The target is a DsrE family protein from Leptospirillum: MACTTFSCGRAEHEPKKLVPRVLFMKTGILLSTHPEKGDARLVRSLVEEALKREDKVYLYLLDDATLYLRESWPNDLVDRGVHVYSCAYGAQNRKIYDSGKTTFCGLVVLTQLMEGCDRFVSFN

The starting binder is a nanobody, numbered sequentially along its chain: QVQLQESGGGLVQAGGSLRLSCAASGSIDSDDAVGWYRQAPGKQREFVAISAFGVTDYAGSVKGRFTISRDNAKNTVYLQMNSLEPEDTAVYYCNVSKGPRNYWGQGTQVTVSA

Structure prediction before any mutation:
Amino acid sequence: MACTTFSCGRAEHEPKKLVPRVLFMKTGILLSTHPEKGDARLVRSLVEEALKREDKVYLYLLDDATLYLRESWPNDLVDRGVHVYSCAYGAQNRKIYDSGKTTFCGLVVLTQLMEGCDRFVSFN
Amino acid sequence: QVQLQESGGGLVQAGGSLRLSCAASGSIDSDDAVGWYRQAPGKQREFVAISAFGVTDYAGSVKGRFTISRDNAKNTVYLQMNSLEPEDTAVYYCNVSKGPRNYWGQGTQVTVSA
Repeated sequence: MACTTFSCGRAEHEPKKLVPRVLFMKTGILLSTHPEKGDARLVRSLVEEALKREDKVYLYLLDDATLYLRESWPNDLVDRGVHVYSCAYGAQNRKIYDSGKTTFCGLVVLTQLMEGCDRFVSFN
Repeated sequence: QVQLQESGGGLVQAGGSLRLSCAASGSIDSDDAVGWYRQAPGKQREFVAISAFGVTDYAGSVKGRFTISRDNAKNTVYLQMNSLEPEDTAVYYCNVSKGPRNYWGQGTQVTVSA
């Protein structure tokens, strides 16, 4: 699935200019490619930049990217405050039953991330 | 540090209903993801239901029969289980994801007899 933009129904409003004590941009990232494609490096770089901006950062691991659950870096991202979700169905089909520190869920959560984040980037 | 305690499990006949509760010792915020997972004897733990981002999602095997809900004011998560089948027999675990931390309860046994 090649999706690199927010849904058409999302309003493209600027972040509120009123000065709340906390104004968080939400950055969402979908990673669906096999680890051999090497997209994890780019994903982790995007996460680093978003964390420097103090964004709320969400990463969703779909399809072959659920294989990354065998590696340590998704857990490291959770430790650093990233909300990491993993497709339960995709992981189970790849015989991955331990989500580590990530959260298993379904595709409805992914759809809501795509609609609700201020910035959304996908790696397909 | 958040502690979670499940309750409401027990023995029920097929076709019956149970409501599980999960009491959290700390606050559950709207940004927190809350969920239910289960593990049958000899099997791996599997996803059942999640509430996150104002939506709910379910494993295919329970969709239409189970309903997750949350009462953030009471720091409690619920799982309403209807039309129970013997295949639903498992220990049910509550999970709360609060930013960098995942908290798990100790589980509550649900046994569905034919």

All structures here are models, and the effects on binding are estimates that have not been tested by experiment.

## Variant 1: V55T/T56E

With V55T/T56E in the binder's CDR2, predicted binding is improved. V55 rests against V108 and Q112 on a target helix. Threonine, similarly branched but with a hydroxyl, keeps those contacts and adds V109. Position 56 only grazes V108 before and after. The added packing may explain the gain, but neither substitution is tested alone. Both enter the parent sequence, the best design so far, against which each new variant is judged.

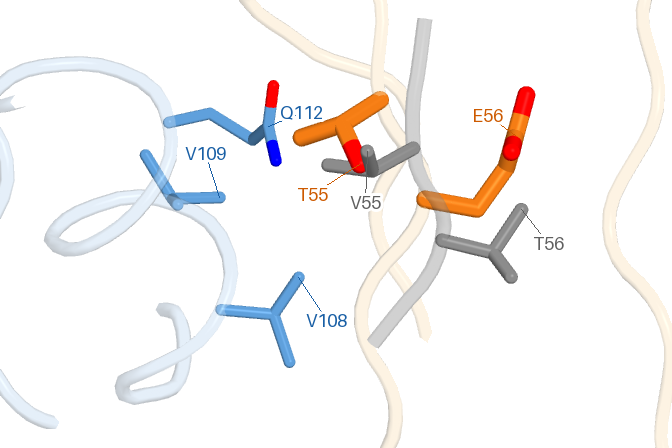
V55T/T56E beside target V108, V109 and Q112, with old side chains in gray, new ones in orange and target residues in blue. The close-ups each come from a single predicted structure, whose polar contacts are dashed; the discussion ignores those that don't recur across predictions.

## Variant 2: D57Y

D57Y, also in CDR2, scores far below the parent sequence. D57 hydrogen bonds to the target backbone from G106 through V109, where a loop turns into a helix. Backbone NH groups at the start of a helix lack their usual partners, so a compact carboxylate probably suits this spot. Tyrosine is bulky and neutral, and with it the binder has no reliably modeled position on the target.

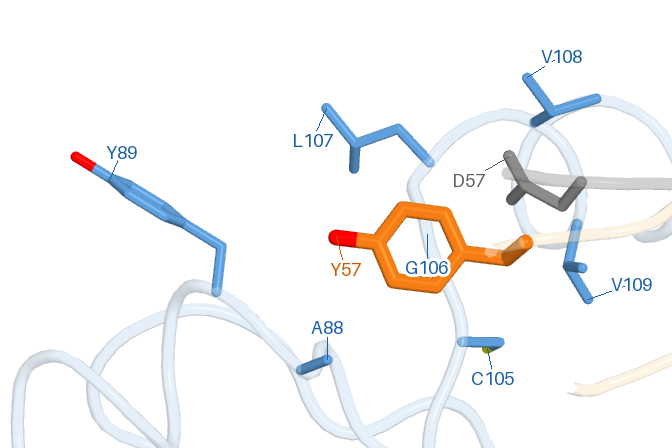
D57Y with target A88, Y89 and C105 through V109.

## Variant 3: T55S

Computed binding goes down with T55S. T55 lies against target V108, V109 and Q112, whereas serine reaches only Q112. Serine keeps the hydroxyl but lacks the methyl group, which suggests that the branched shape shared by threonine and valine is what covers the target's valines. T55 stays.

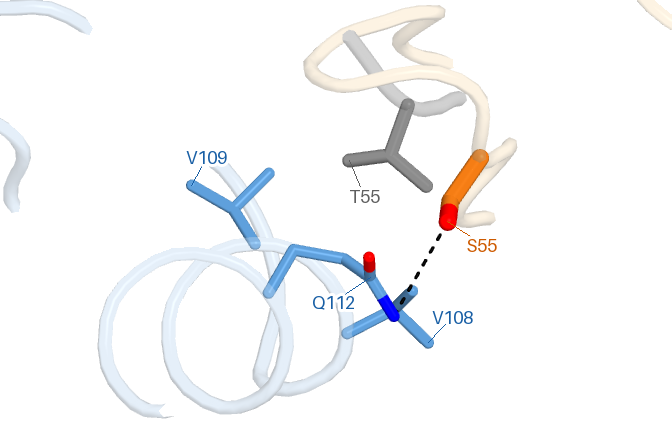
T55S next to target V108, V109 and Q112.

## Variant 4: P100A

P100A, in CDR3, outperforms the parent sequence in silico. The proline contacts target D79, while alanine settles against G81, V82 and H83, where a loop leads into a strand. A smaller, less constrained residue may let CDR3 fit this surface more closely. The gain comes despite the loss of a hydrogen bond between binder S97 and target T103, and A100 is carried forward.

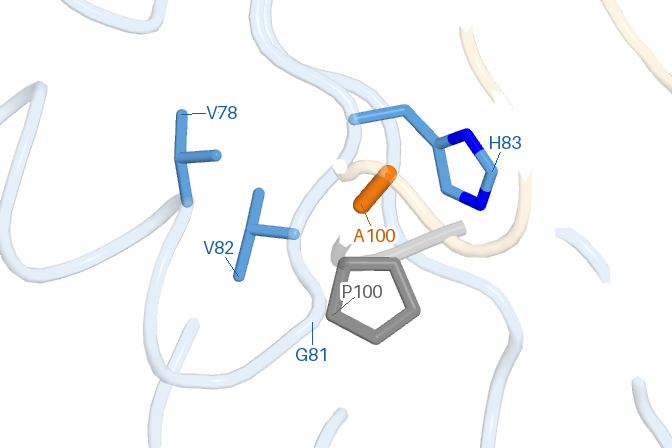
P100A near target V78, G81, V82 and H83, with the old binder superimposed on the new pose.

## Variant 5: D57N

D57N is expected to hurt binding severely. The parent's aspartate hydrogen bonds to the backbone of target G106, L107 and V108, but the asparagine variant yields no dependable complex. The residues are nearly the same size, so bulk cannot explain this. More likely the site needs the negative charge, or an accepting oxygen where asparagine offers a donor. D57 is retained.

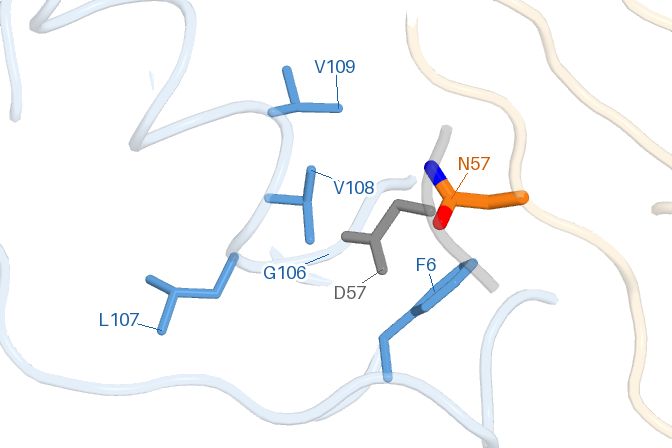
D57N with target F6 and G106 through V109.

## Variant 6: F53R/D57E

The CDR2 pair F53R/D57E greatly underperforms the parent sequence in silico. F53 nestles among target Y58, Y85, V109, Q112 and L113, a largely aromatic and aliphatic patch that seems a poor home for arginine's charge. Glutamate keeps the charge of D57 but may be too long for its backbone hydrogen bonds. The modeled pose becomes uncertain, and either substitution could be responsible.

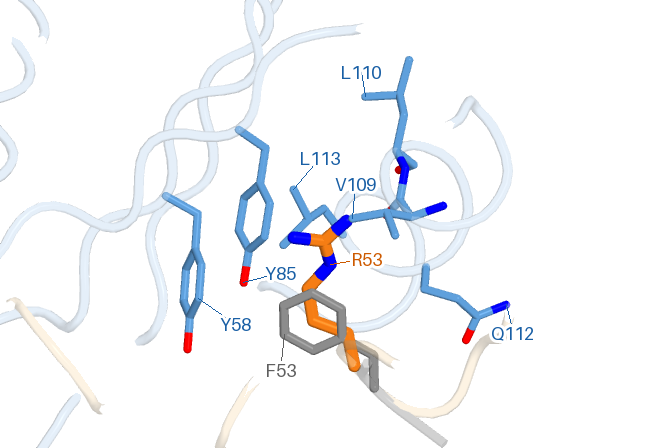
F53R near target Y58, Y85, V109, L110, Q112 and L113, with the variant overlaid on the earlier design's pose.

## Variant 7: S30D/G99N

With S30D in CDR1 and G99N in CDR3, predicted binding is reduced. Position 30 makes no lasting contact with the target as serine or aspartate. Position 99 brushes target H83 as glycine or asparagine. The contacts therefore do not explain the decline, and it cannot be assigned to one substitution. Neither is kept.

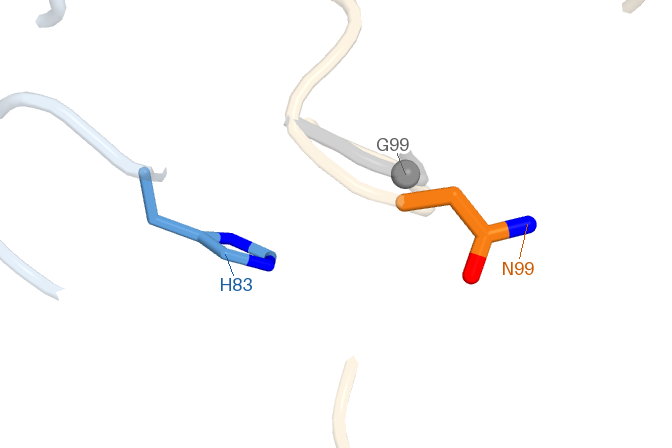
G99N beside target H83.

## Variant 8: I50N/D57Y

Computed binding falls steeply with I50N/D57Y. I50, in CDR2, makes a nonpolar contact with target C105, for which asparagine's polar amide seems less suited. Tyrosine again removes the carboxylate facing the target backbone, and the binder cannot be placed with confidence. D57Y alone has a similar effect, so this variant reveals little about position 50.

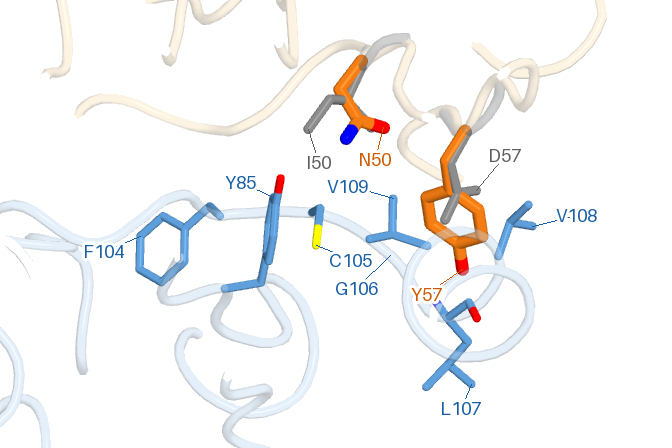
I50N/D57Y near target Y85 and F104 through V109, with the variant overlaid on the earlier design's pose.

## Variant 9: A52V/D57T

A52V/D57T scores far below the parent sequence. A52, in CDR2, lightly contacts target V109, and valine adds bulk there. Threonine at 57 can form hydrogen bonds, but it is uncharged and has a shorter reach than aspartate. No trustworthy pose emerges. Losing D57 is a plausible cause, although the effect of A52V is not separated from it.

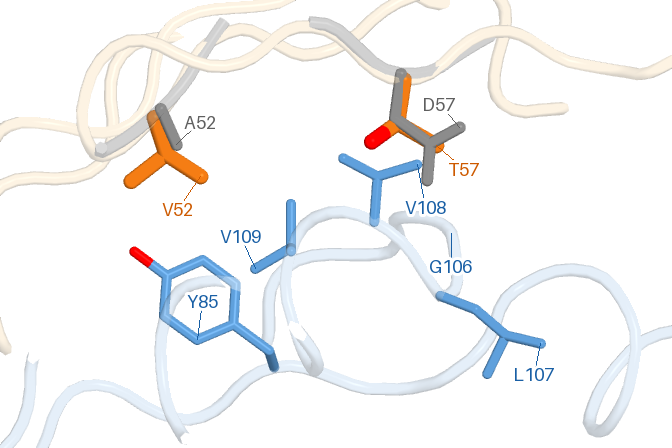
A52V/D57T near target Y85 and G106 through V109, with the variant overlaid on the earlier design's pose.

## Variant 10: D57V

For D57V, predicted binding is sharply reduced. D57 both lies against target G106 and V108 and hydrogen bonds to the backbone there. Valine could in principle supply packing, but its side chain cannot accept a hydrogen bond, and the complex is no longer reliably modeled. Despite the target's leucine and valines, this spot appears to call for a polar partner, so D57 remains.

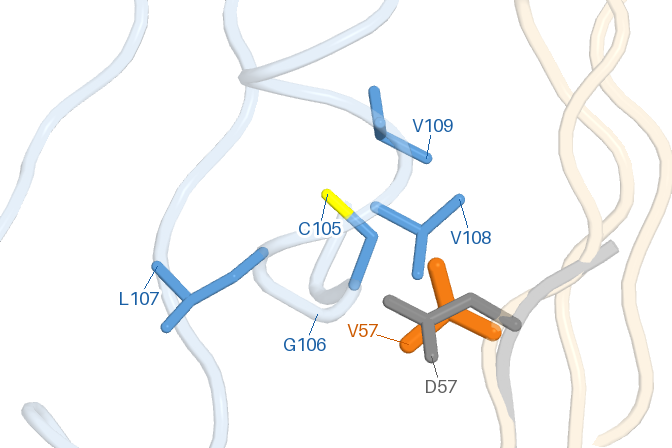
D57V near target C105 through V109, with the variant overlaid on the earlier design's pose.

## Variant 11: S97E

S97E, in CDR3, is expected to help binding. Serine only skims target T103. The longer glutamate reaches H83 and Y85 on a target strand, lying against both and forming hydrogen bonds with them. Histidine and tyrosine can each donate a hydrogen bond to a carboxylate, which probably underlies the gain.

CDR2 adjusts too: binder A52 and T55 now sit against target V109, and D57 trades its backbone hydrogen bond with L107 for one with V109. E97 joins the parent sequence.

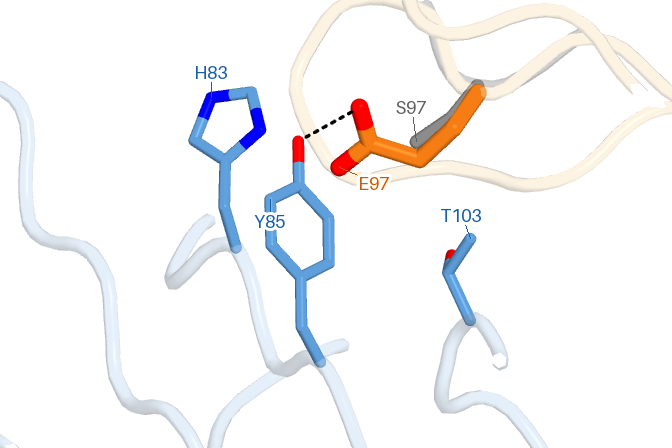
S97E with target H83, Y85 and T103.

## Variant 12: N102S

N102S, in CDR3, lowers computed binding by a wide margin. N102 hydrogen bonds to target T103 and to the backbone of K101, whereas the shorter serine holds no consistent contact. Losses spread across the interface: binder Y37 loses its packing against target F104, A52 its packing against V109, and E97 its hydrogen bond to H83. The asparagine may thus help seat the whole binder, and it is kept.

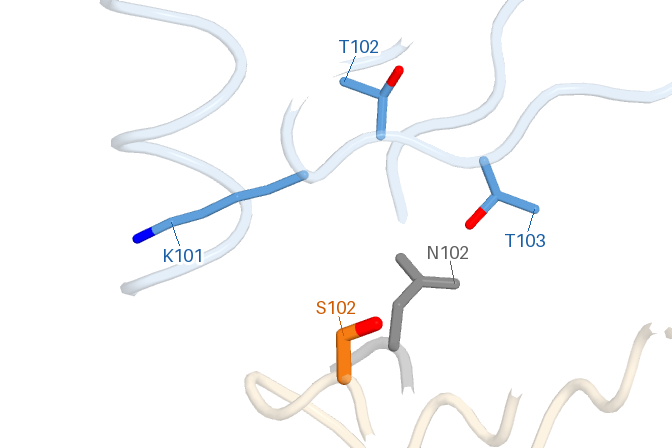
N102S beside target K101, T102 and T103.

## Variant 13: G99L

G99L underperforms the parent sequence badly in silico. Leucine, like glycine, makes only glancing contact with target H83, while nearby binder E97 loses its packing against target Y85. That seems a small change for so large a drop. CDR3 may need glycine's backbone freedom or small size, an inference that also fits the earlier variant containing G99N. G99 stays.

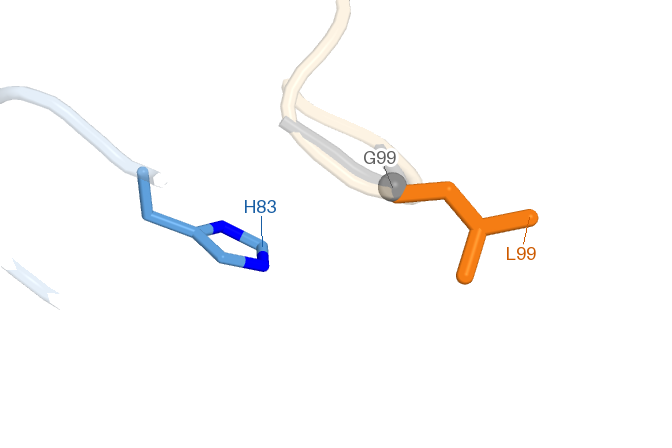
G99L next to target H83.

## Variant 14: N102D

With N102D, predicted binding is greatly reduced. Asparagine's amide can both donate and accept hydrogen bonds in meeting target T103 and the K101 backbone. Aspartate has the same reach but adds a charge and cannot donate, and the binder's placement becomes unreliable. Taken with N102S, this suggests that position 102 needs both the length and the neutral amide of asparagine.

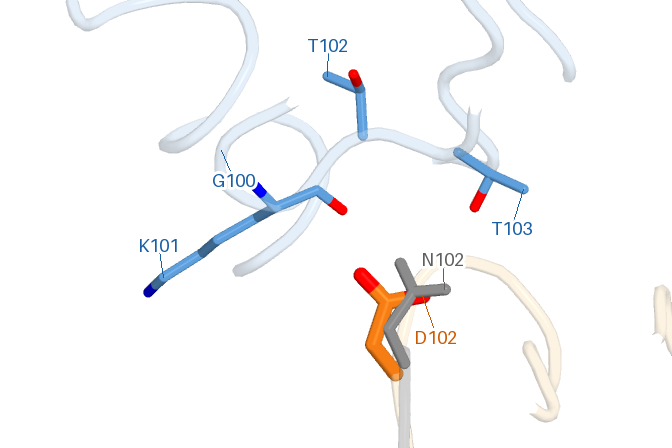
N102D near target G100 through T103, with the variant overlaid on the earlier design's pose.

## Variant 15: A100P

A100P restores the starting residue and scores far below the parent sequence. Alanine's contacts with target G81, V82 and H83 give way to a faint touch between proline and V78. This agrees with the earlier gain from P100A, although the effect is larger here. Perhaps the rigid ring costs more now that binder E97 also engages H83. A100 is retained.

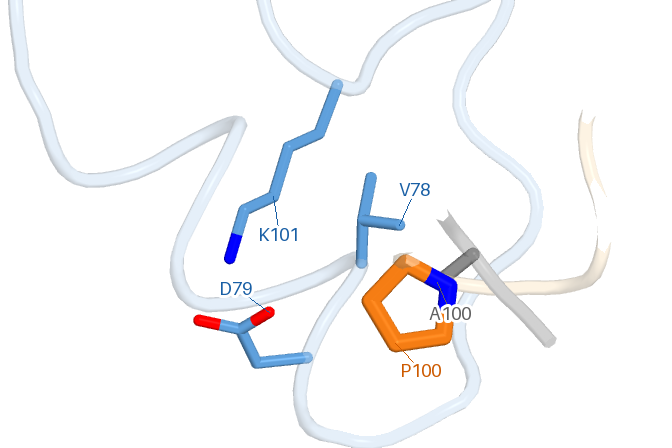
A100P near target V78, D79 and K101, with the old binder superimposed on the new pose.

## Variant 16: I50R

I50R is expected to hurt binding a great deal. Isoleucine covers target C105, a residue that binder F47 also contacts. Arginine would bring a long, charged side chain into this nonpolar contact, and no convincing pose is found. Crowding or burial of the charge could be the cause, and I50 remains.

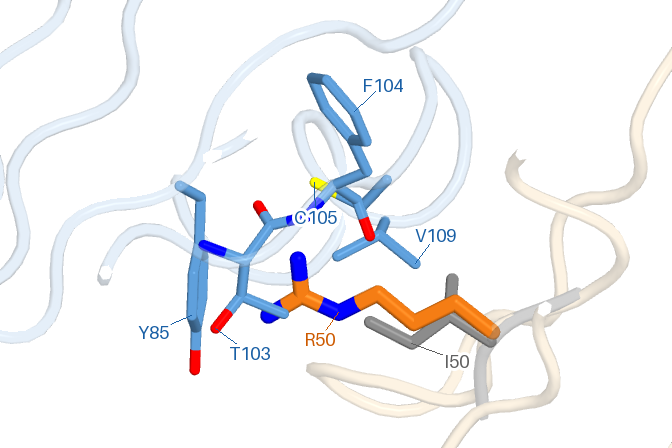
I50R near target Y85, T103, F104, C105 and V109, with the variant overlaid on the earlier design's pose.

## Variant 17: D57Y/A100L

Computed binding drops heavily with D57Y/A100L. Tyrosine replaces the aspartate bonded to the backbone of target G106, V108 and V109, while leucine enlarges the residue facing G81, V82 and H83. The model gives no reliable arrangement for the complex. Since D57Y is enough to do this in an earlier parent sequence, whether position 100 tolerates leucine remains open.

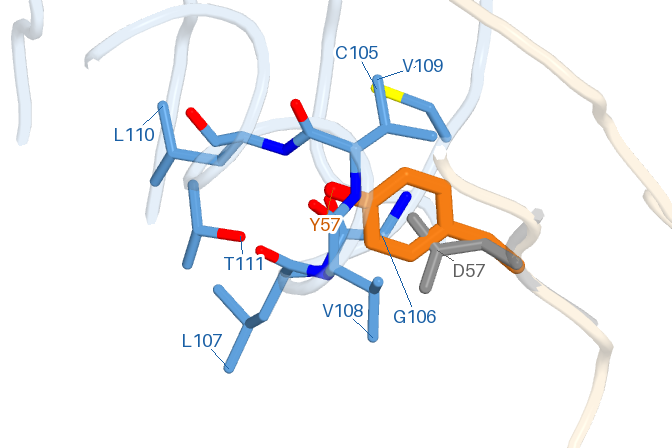
D57Y near target C105 through T111, with the variant overlaid on the earlier design's pose.

## Variant 18: E97Y

E97Y scores well below the parent sequence, a large loss. The binder's tyrosine still lies against target H83 and Y85, adds contact with T103 and hydrogen bonds to the V84 backbone, but it lacks glutamate's hydrogen bonds to H83 and Y85. Elsewhere, binder D57 regains its bond to the L107 backbone, while A52 loses its packing against V109 and A100 against H83. Touching more target residues apparently does not make up for the carboxylate, and the ring may displace neighboring contacts. E97 stays.

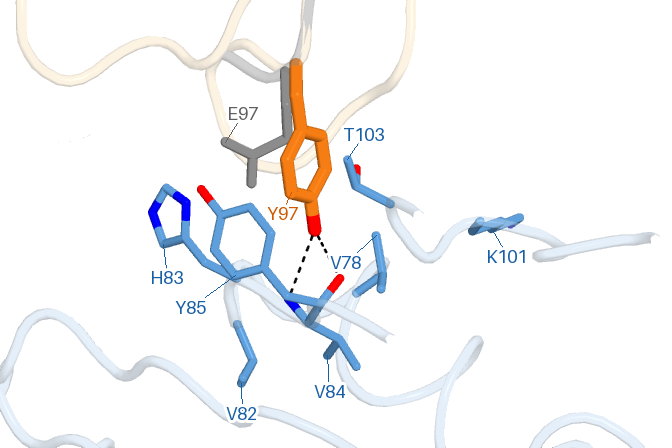
E97Y with target V78, V82 through Y85, K101 and T103.

## What the target asks of a binder

The best design, variant 11, carries V55T/T56E/S97E/P100A. Its interface is modeled with confidence, and its predicted binding is far better than that of the starting nanobody.

Its sequence is: QVQLQESGGGLVQAGGSLRLSCAASGSIDSDDAVGWYRQAPGKQREFVAISAFGTEDYAGSVKGRFTISRDNAKNTVYLQMNSLEPEDTAVYYCNVEKGARNYWGQGTQVTVSA

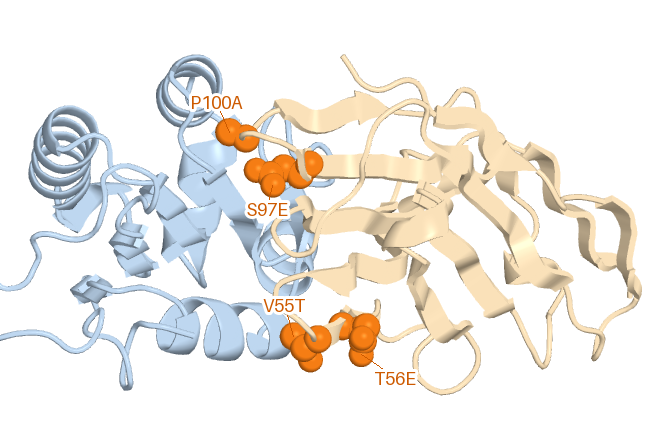
The whole final complex, with the target in pale blue, the binder in pale orange and side chains that differ from the start as orange spheres.

The predictions favor closely matched polar groups at binder positions 57, 97 and 102. Aspartate at 57 meets the target backbone at G106, V108 and V109, and every variant that replaces it fares far worse. Glutamate at 97 pairs with target H83 and Y85, doing better than serine or tyrosine. Asparagine at 102 engages target K101 and T103, where neither serine nor aspartate can stand in.

Around these, the models favor isoleucine at binder position 50 against target C105, a branched threonine at 55 against V108, V109 and Q112, alanine at 100 against G81 through H83, and glycine at 99. Binder F53 and A52 contact the nonpolar patch around target V109, though neither is varied alone. Other contacts are present but untested: binder D31 forms salt bridges with target K26 and K56, and in the framework Y37 meets target F104, F47 meets A88, F104 and C105, and Q44 meets target Y97.

The predictions argue against arginine at binder position 50, serine at 55, an aromatic ring at 97, a bulky side chain at 99 and proline at 100. They also discourage even the conservative exchange of aspartate and asparagine at 57 or 102, where similar shape appears not to compensate for a change in charge and hydrogen bonding.